Scientist: The target is a dUTP diphosphatase from Clostridia, with this sequence: MDKLERVFELQAAFNDGINKSRHLEAVDSDEWVRKFSMALIVEVGELLEATQFKWWKNPRPIDREHLKEEIADVFHFMVSIALAAGMDADELFERFLRKHQENIDRQQGRSAKPGYDLREMEP

The starting design is a 68-residue minibinder: GNYYDMFAPDFGEKLAKGAANIYIAYKANFPATEEELEELKEAFLALTDDEAFKASFLKLIKEDEEDQ

A model of the two together, with the target as the first chain:
Amino acid sequence: MDKLERVFELQAAFNDGINKSRHLEAVDSDEWVRKFSMALIVEVGELLEATQFKWWKNPRPIDREHLKEEIADVFHFMVSIALAAGMDADELFERFLRKHQENIDRQQGRSAKPGYDLREMEP
Amino acid sequence: GNYYDMFAPDFGEKLAKGAANIYIAYKANFPATEEELEELKEAFLALTDDEAFKASFLKLIKEDEEDQ
């Protein structure tokens, strides 16, 4: 079992346990996508705070271990959103590969989509 | 943050802090019009009907505007 498959397996089992323990089996998948997306907003906000993005408020040096923890938290909720949307590890990986190839094509000027030719932005 | 935060009674305040940080970061880092910023504010206010969330979100972004 590869790491992405293991991540999806563990997250699905954890989420199922929460659904049962909190009696949430009636919550539909669209509502779960919204709930996890709101939780993701919380974690992205914590990630941003860990970057000291408010430079005008005398930021302290970045705590690199805390930043890594927030990155992992963001990933945790992305997996839950994917599961709630009916995706598994294979589908997420296939969609990543498709987007990745599209981004490479745009970097090399082979995409027809407007505004994504990255060669215009190279130094 | 942890997974159980979404079930906490203070989740609305946590959501407001997260949303405010995203709004503030966008405003600070991108050339956005006042209309675009107002649209983003309204999108965040529409996330939930929780009045504690809405009040906290508006308070946090107003405090940031006064600090800039």

Where do they meet?

Colleague: On a mostly helical face of the target. The binder's first helix lies against target F14, I18 and F36. Its second runs along target M38, I41, V42 and L48 to a loop bearing F53, K54, W56 and K57, which the binder's tail also reaches. Every structure and binding effect we discuss is computed rather than measured. Each mutant is compared with the parent sequence, meaning the best design so far.

Scientist: Does K14R reduce the binder's affinity for the target?

Colleague: No, predicted affinity seems steady. In the binder's second helix, lysine and arginine both rest against target V42. Each has a long hydrocarbon stem, which may be all that contact needs. The parent sequence keeps K14.

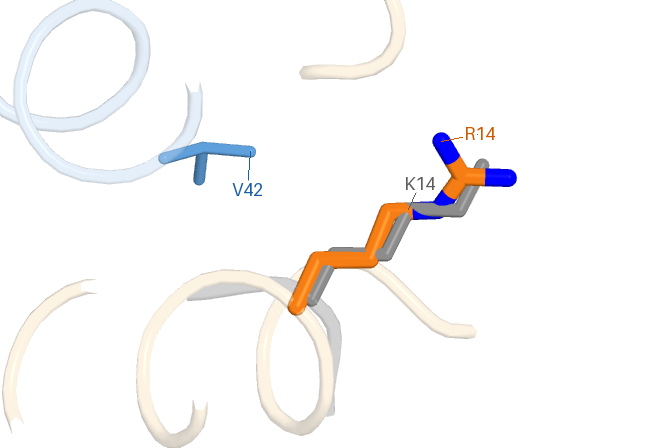
Binder K14R beside target V42, with the old side chain gray, the new one orange and target residues blue. Throughout, dashed lines are the polar contacts of just the one model drawn; the discussion ignores those that don't recur across predictions.

Scientist: Tell me if N29Y compromises binding.

Colleague: It doesn't; it is predicted to strengthen it. Binder N29, in the second helix, has no lasting target contact. Tyrosine packs against target F53 and hydrogen-bonds to its backbone, so a large ring with a polar tip seems to suit this loop. Elsewhere, binder Y4 shifts from target F14 to R22, and binder K17 loses its salt bridge to target E49. N29Y joins the parent sequence.

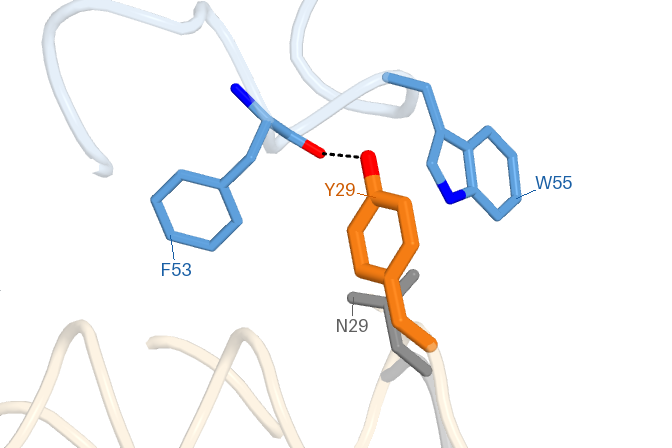
Binder N29Y with target F53 and W55.

Scientist: Were the binder to carry Y4F, how would it fare against the parent sequence?

Colleague: Likely on par, by prediction. In the first helix, binder Y4 lies on target I18 and R22. Phenylalanine keeps those and adds F14, while binder Y3 loses target F77 and binder M6 loses target W32. The hydroxyl looks dispensable, but Y4 stays for now.

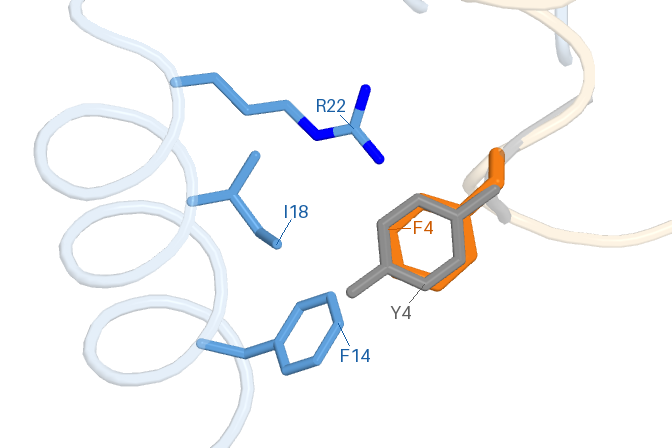
Binder Y4F with target F14, I18 and R22.

Scientist: Does M6L+L15Y+I24A reduce affinity?

Colleague: Yes, predicted affinity decreases. In the first helix, leucine at binder 6 keeps target K35, F36 and A39 but loses W32. In the second, tyrosine at 15 meets the same target M38, I41 and V42 as leucine, while alanine at 24 keeps F53 but misses W56. Less cover for the tryptophans could outweigh new contacts with target K54, though no replacement can be singled out. None is kept.

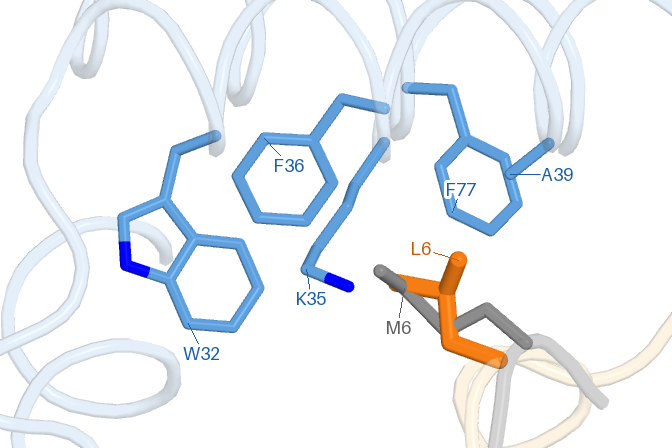
Binder M6L with target W32, K35, F36, A39 and F77.

Scientist: Tell me if I24V compromises binding.

Colleague: No, modelled binding is intact. Valine at binder 24 touches target F53 and W56 just as isoleucine does, so the smaller branched side chain appears sufficient. The salt bridge from binder K17 to target E49 returns without a clear benefit, and the parent sequence is unchanged.

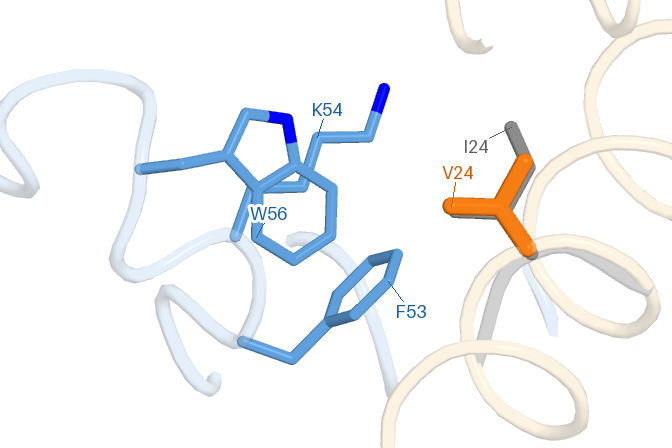
Binder I24V with target F53, K54 and W56.

Scientist: How would a binder carrying Y4L+A28K+L47F fare?

Colleague: Far worse in the prediction, with no reliable placement on the target. In the parent sequence, binder Y4 meets target I18 and R22, A28 sits against W56, and L47, in the third helix, touches I41. Lysine or phenylalanine might crowd those last spots, but there are no trustworthy new contacts to check. The mutant is dropped.

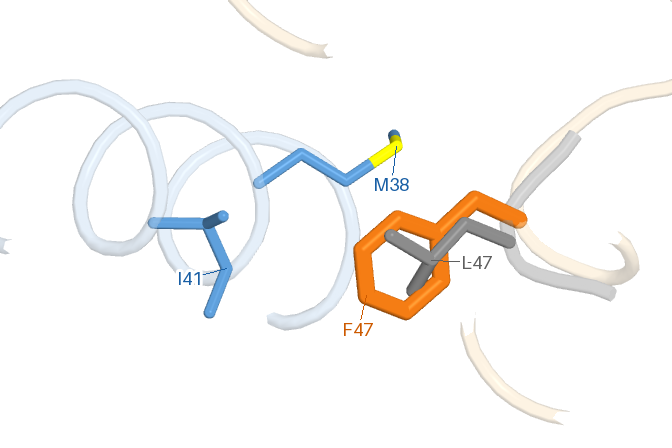
Binder L47F with target M38 and I41.

Scientist: Does F11Q+K14M+A25L reduce affinity?

Colleague: Yes, predicted affinity falls sharply, and the binding arrangement becomes uncertain. All three lie in the second helix. Binder F11 normally covers target M38, A39 and V42, K14 touches V42, and A25 fits against L48 and F53. Glutamine puts a polar group on a greasy patch, and leucine may overfill alanine's space. Either is plausible, and none of the three is retained.

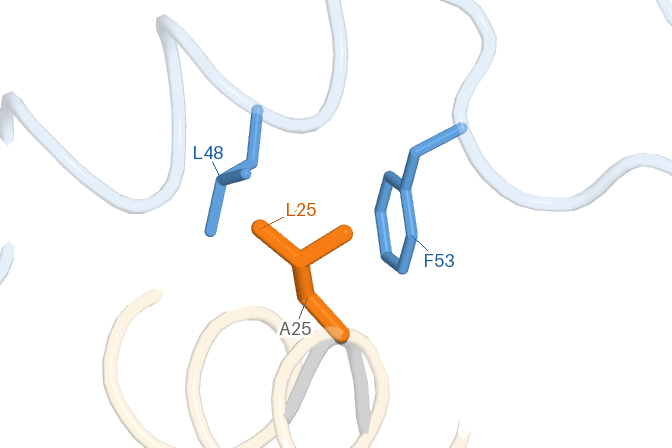
Binder A25L, laid onto the parent sequence's pose, with target L48 and F53.

Scientist: Tell me if A46S compromises binding.

Colleague: No, computed binding holds. Neither alanine nor serine at this third-helix position makes a steady target contact, which probably explains why the added hydroxyl matters little. The binder keeps A46.

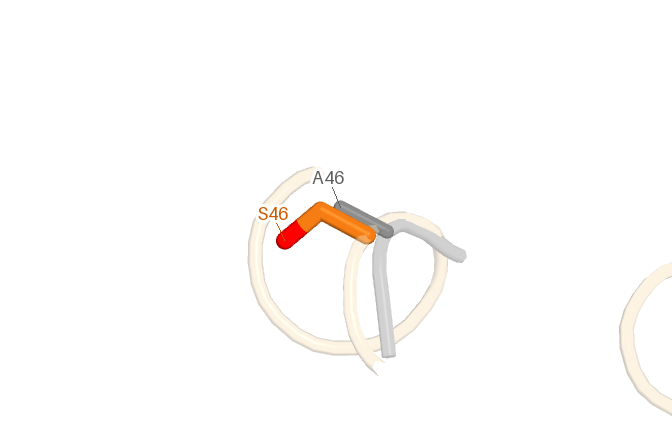
Binder A46S, with no target residue close enough to draw.

Scientist: Were the binder to carry D67E, how would it compare?

Colleague: It is expected to match the parent sequence. In the binder's fourth helix, either acid forms a salt bridge with target K57. The charge is preserved and the extra length seems to add nothing, so D67 stays.

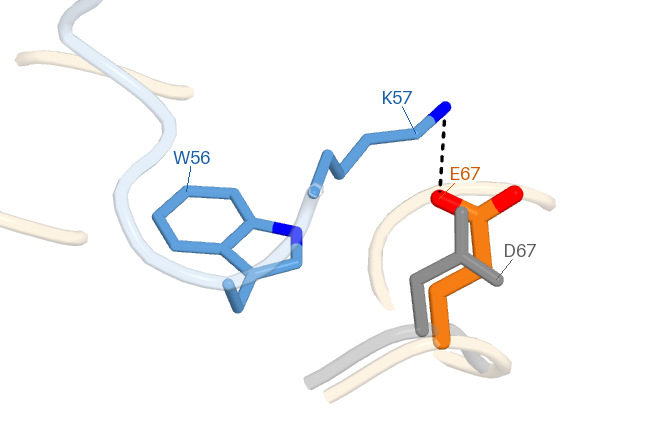
Binder D67E with target W56 and K57.

Scientist: Does G1S reduce affinity?

Colleague: No, it seems steady in the prediction. At the binder's amino terminus, glycine hydrogen-bonds through its backbone to target E46, while serine bonds to both E43 and E46. Exposed hydrogen bonds compete with water, which may be why this brings no gain. G1 remains.

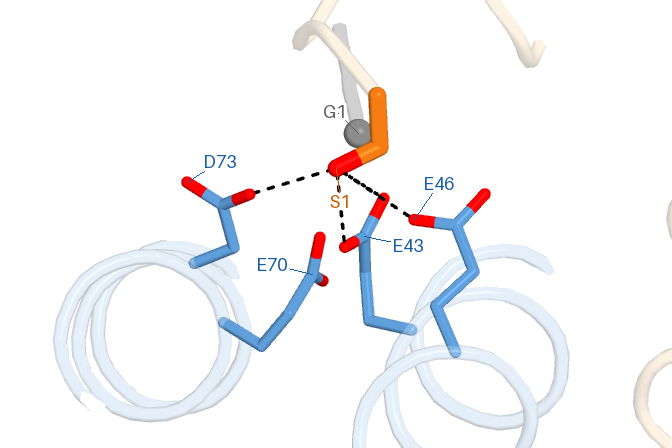
Binder G1S with target E43, E46, E70 and D73.

Scientist: Tell me if N21W+I24N+D64F compromises binding.

Colleague: Yes, predicted binding is compromised. Binder N21, in the second helix, hydrogen-bonds to the backbone of target G45. Tryptophan spreads over target G45, L48, E49, F53 and K54 but gives up that bond. Asparagine at binder 24 loses target W56 and only grazes F53, while phenylalanine at 64, in the fourth helix, settles against W56. Binder Y29 also loses its hydrogen bond. The added bulk apparently cannot repay these losses, and the mutant is set aside.

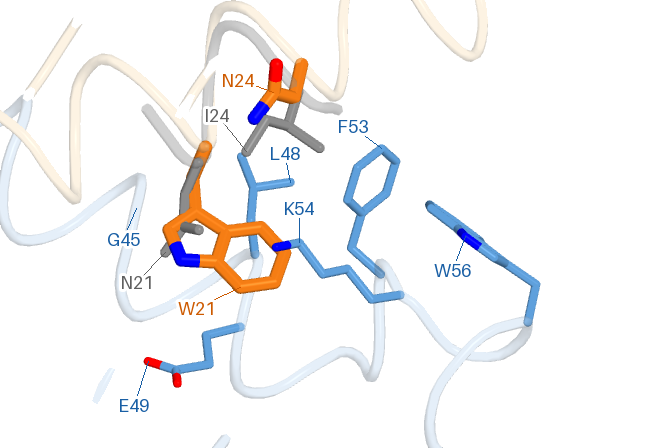
Binder N21W and I24N with target G45, L48, E49, F53, K54 and W56.

Scientist: How would Y3V+G18F+L47M fare against the parent sequence?

Colleague: Likely far worse, as the prediction finds no dependable pose. Binder Y3 normally nestles among target F14, I18, F36 and F77 and hydrogen-bonds to N15, a role valine is too short and nonpolar to fill. Binder G18 lies just off target I41, V42 and G45, where a ring could clash, and binder L47 touches I41. These are suspects only, and all three replacements are discarded.

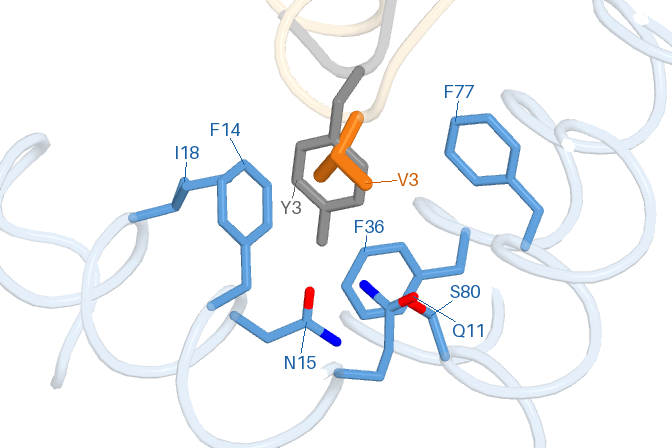
Binder Y3V with target Q11, F14, N15, I18, F36, F77 and S80.

Scientist: Does G12L+I24V+T33S reduce affinity?

Colleague: No, predicted affinity increases. Binder 12, in the second helix, and 33, in a loop, have no steady target contact before or after. Valine at 24 keeps target W56 but slips off F53, and binder D64 gains salt bridges to target K54 and K57. I24V alone was neutral, so the gain seems to need at least one of the others. Leucine might stabilize the helix better than glycine, but the contacts don't establish a cause. All three enter the parent sequence.

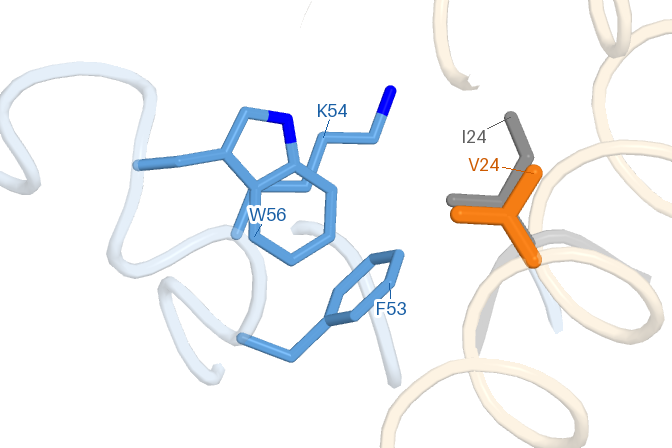
Binder I24V with target F53, K54 and W56.

Scientist: Tell me if A19Q+I22L+F44L compromises binding.

Colleague: Yes, severely, according to the prediction. Binder I22, in the second helix, packs against target I41, V44 and L48, whereas leucine only brushes them. Binder 19 skims target I41 as either residue, and leucine at 44, in the third helix, loses phenylalanine's faint contact with it. Binder L47 also moves from target I41 to M38. The fit around I41 seems to loosen, though the blame can't be divided. Nothing carries forward.

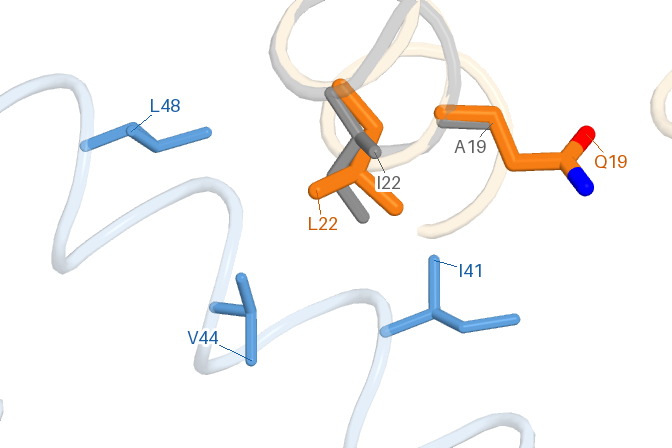
Binder I22L and A19Q with target I41, V44 and L48.

Scientist: Were the current parent sequence to carry Y4F, how would it fare?

Colleague: Likely better, by prediction. Both rings at binder 4 contact target F14, I18 and R22, while binder Y3 loses target F77 and binder M6 loses target K35. The contacts don't explain the gain. Since this replacement was neutral earlier, its value appears to depend on the surrounding sequence. F4 is adopted.

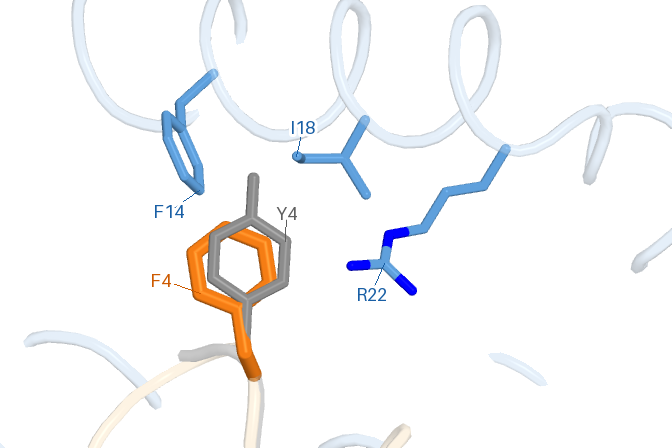
Binder Y4F with target F14, I18 and R22.

Scientist: Does F4L reduce affinity?

Colleague: No, computed affinity is about the same. Leucine at binder 4 loses target F14 and only grazes I18 and R22, while binder M6 regains target K35. A ring therefore seems optional here, which also suggests leucine alone did not sink Y4L+A28K+L47F. F4 stays.

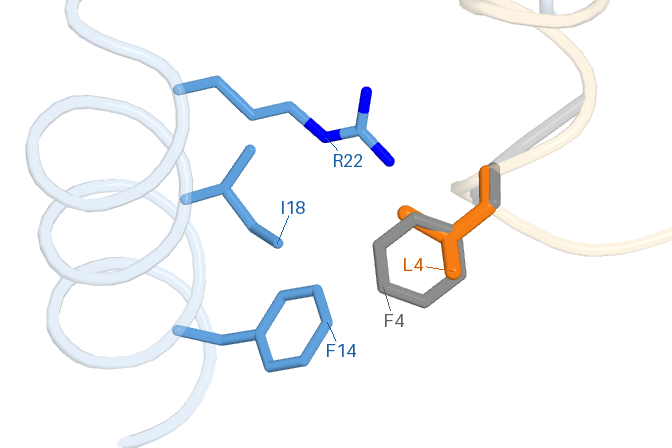
Binder F4L with target F14, I18 and R22.

Scientist: Tell me if G1N+I22L+V24Y compromises binding.

Colleague: Yes, modelled binding is much weaker. Asparagine at binder 1 trades the backbone bond to target E46 for contact with D73. Tyrosine at 24 keeps target W56 but loses F53. Leucine at 22 retains target I41, V44 and L48 this time, so the contacts don't fully account for so large a drop. Both mutants containing I22L fare very poorly, but neither isolates it. The parent sequence stands.

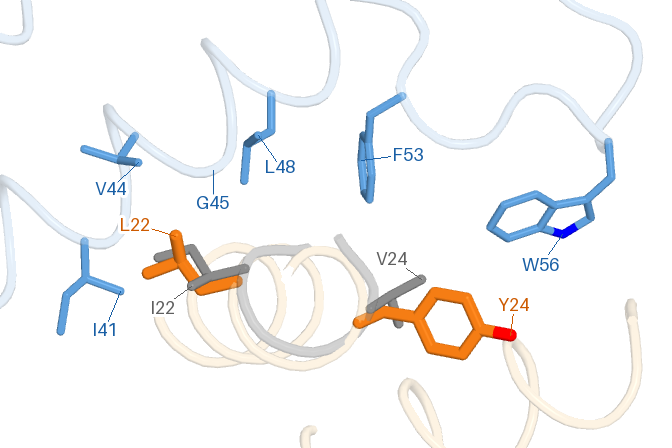
Binder I22L and V24Y with target I41, V44, G45, L48, F53 and W56.

Scientist: How would a binder carrying K14N+N21L+F44V compare?

Colleague: It is predicted to be worse. Asparagine at binder 14 still touches target V42, and valine at 44 loses the slight contact with target I41. Leucine at 21 keeps target G45 and F53 and adds E49, but its side chain cannot hydrogen-bond to the G45 backbone. That echoes N21W and hints that the bond matters, although both come with other replacements. These are not kept.

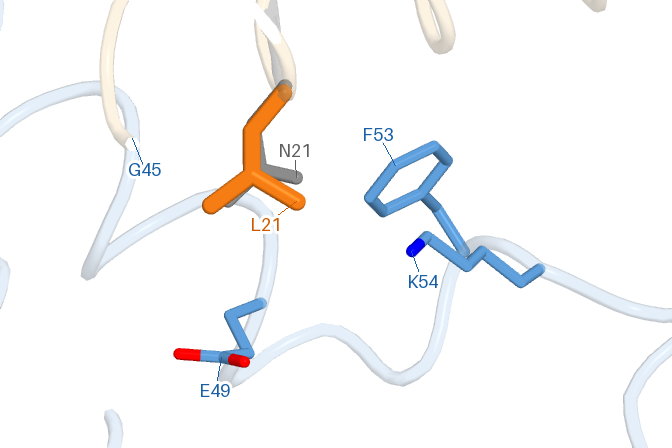
Binder N21L with target G45, E49, F53 and K54.

Scientist: Which design is best overall?

Colleague: The one carrying Y4F+G12L+I24V+N29Y+T33S. It is predicted to bind far better than the starting design, with a confidently modelled interface. Its sequence is: GNYFDMFAPDFLEKLAKGAANIYVAYKAYFPASEEELEELKEAFLALTDDEAFKASFLKLIKEDEEDQ

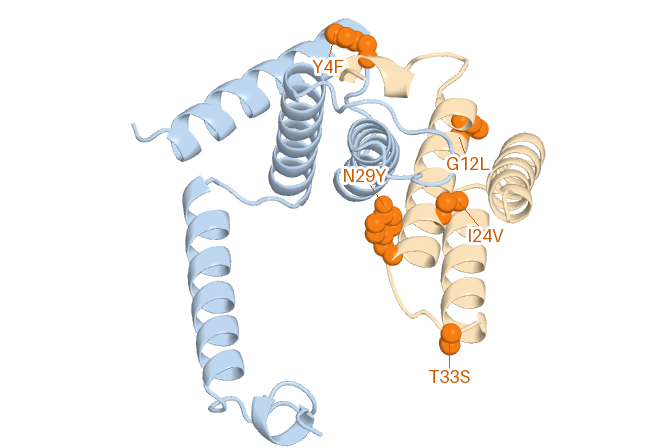
The final complex, with the target pale blue, the binder pale orange and side chains that differ from the start as orange spheres.

Scientist: So what does this target want from a binder?

Colleague: The predictions favor hydrophobic cover along its helices: binder Y3 and F4 around target F14 and I18, M6 on F36, F7 on I18 and L24, and F11, L15, I22 and L47 along the stretch from M38 to L48. At the target's F53 and W56, they favor a branched hydrophobic residue at binder 24, small alanines at 25 and 28, and tyrosine at 29. The favored polar contacts are hydrogen bonds from binder Y3 to target N15 and from binder N21 and Y29 to the target's backbone, plus acids at binder 64 and 67 facing target K54 and K57.

Binder 1, 4, 14, 46 and 67 tolerate modest changes. The predictions argue against enlarging binder G18, A25 or A28, shrinking Y3, making 11 or 24 polar, putting leucine at 22, or giving up the hydrogen bond at 21. Those cautions all come from combined replacements, so each is tentative.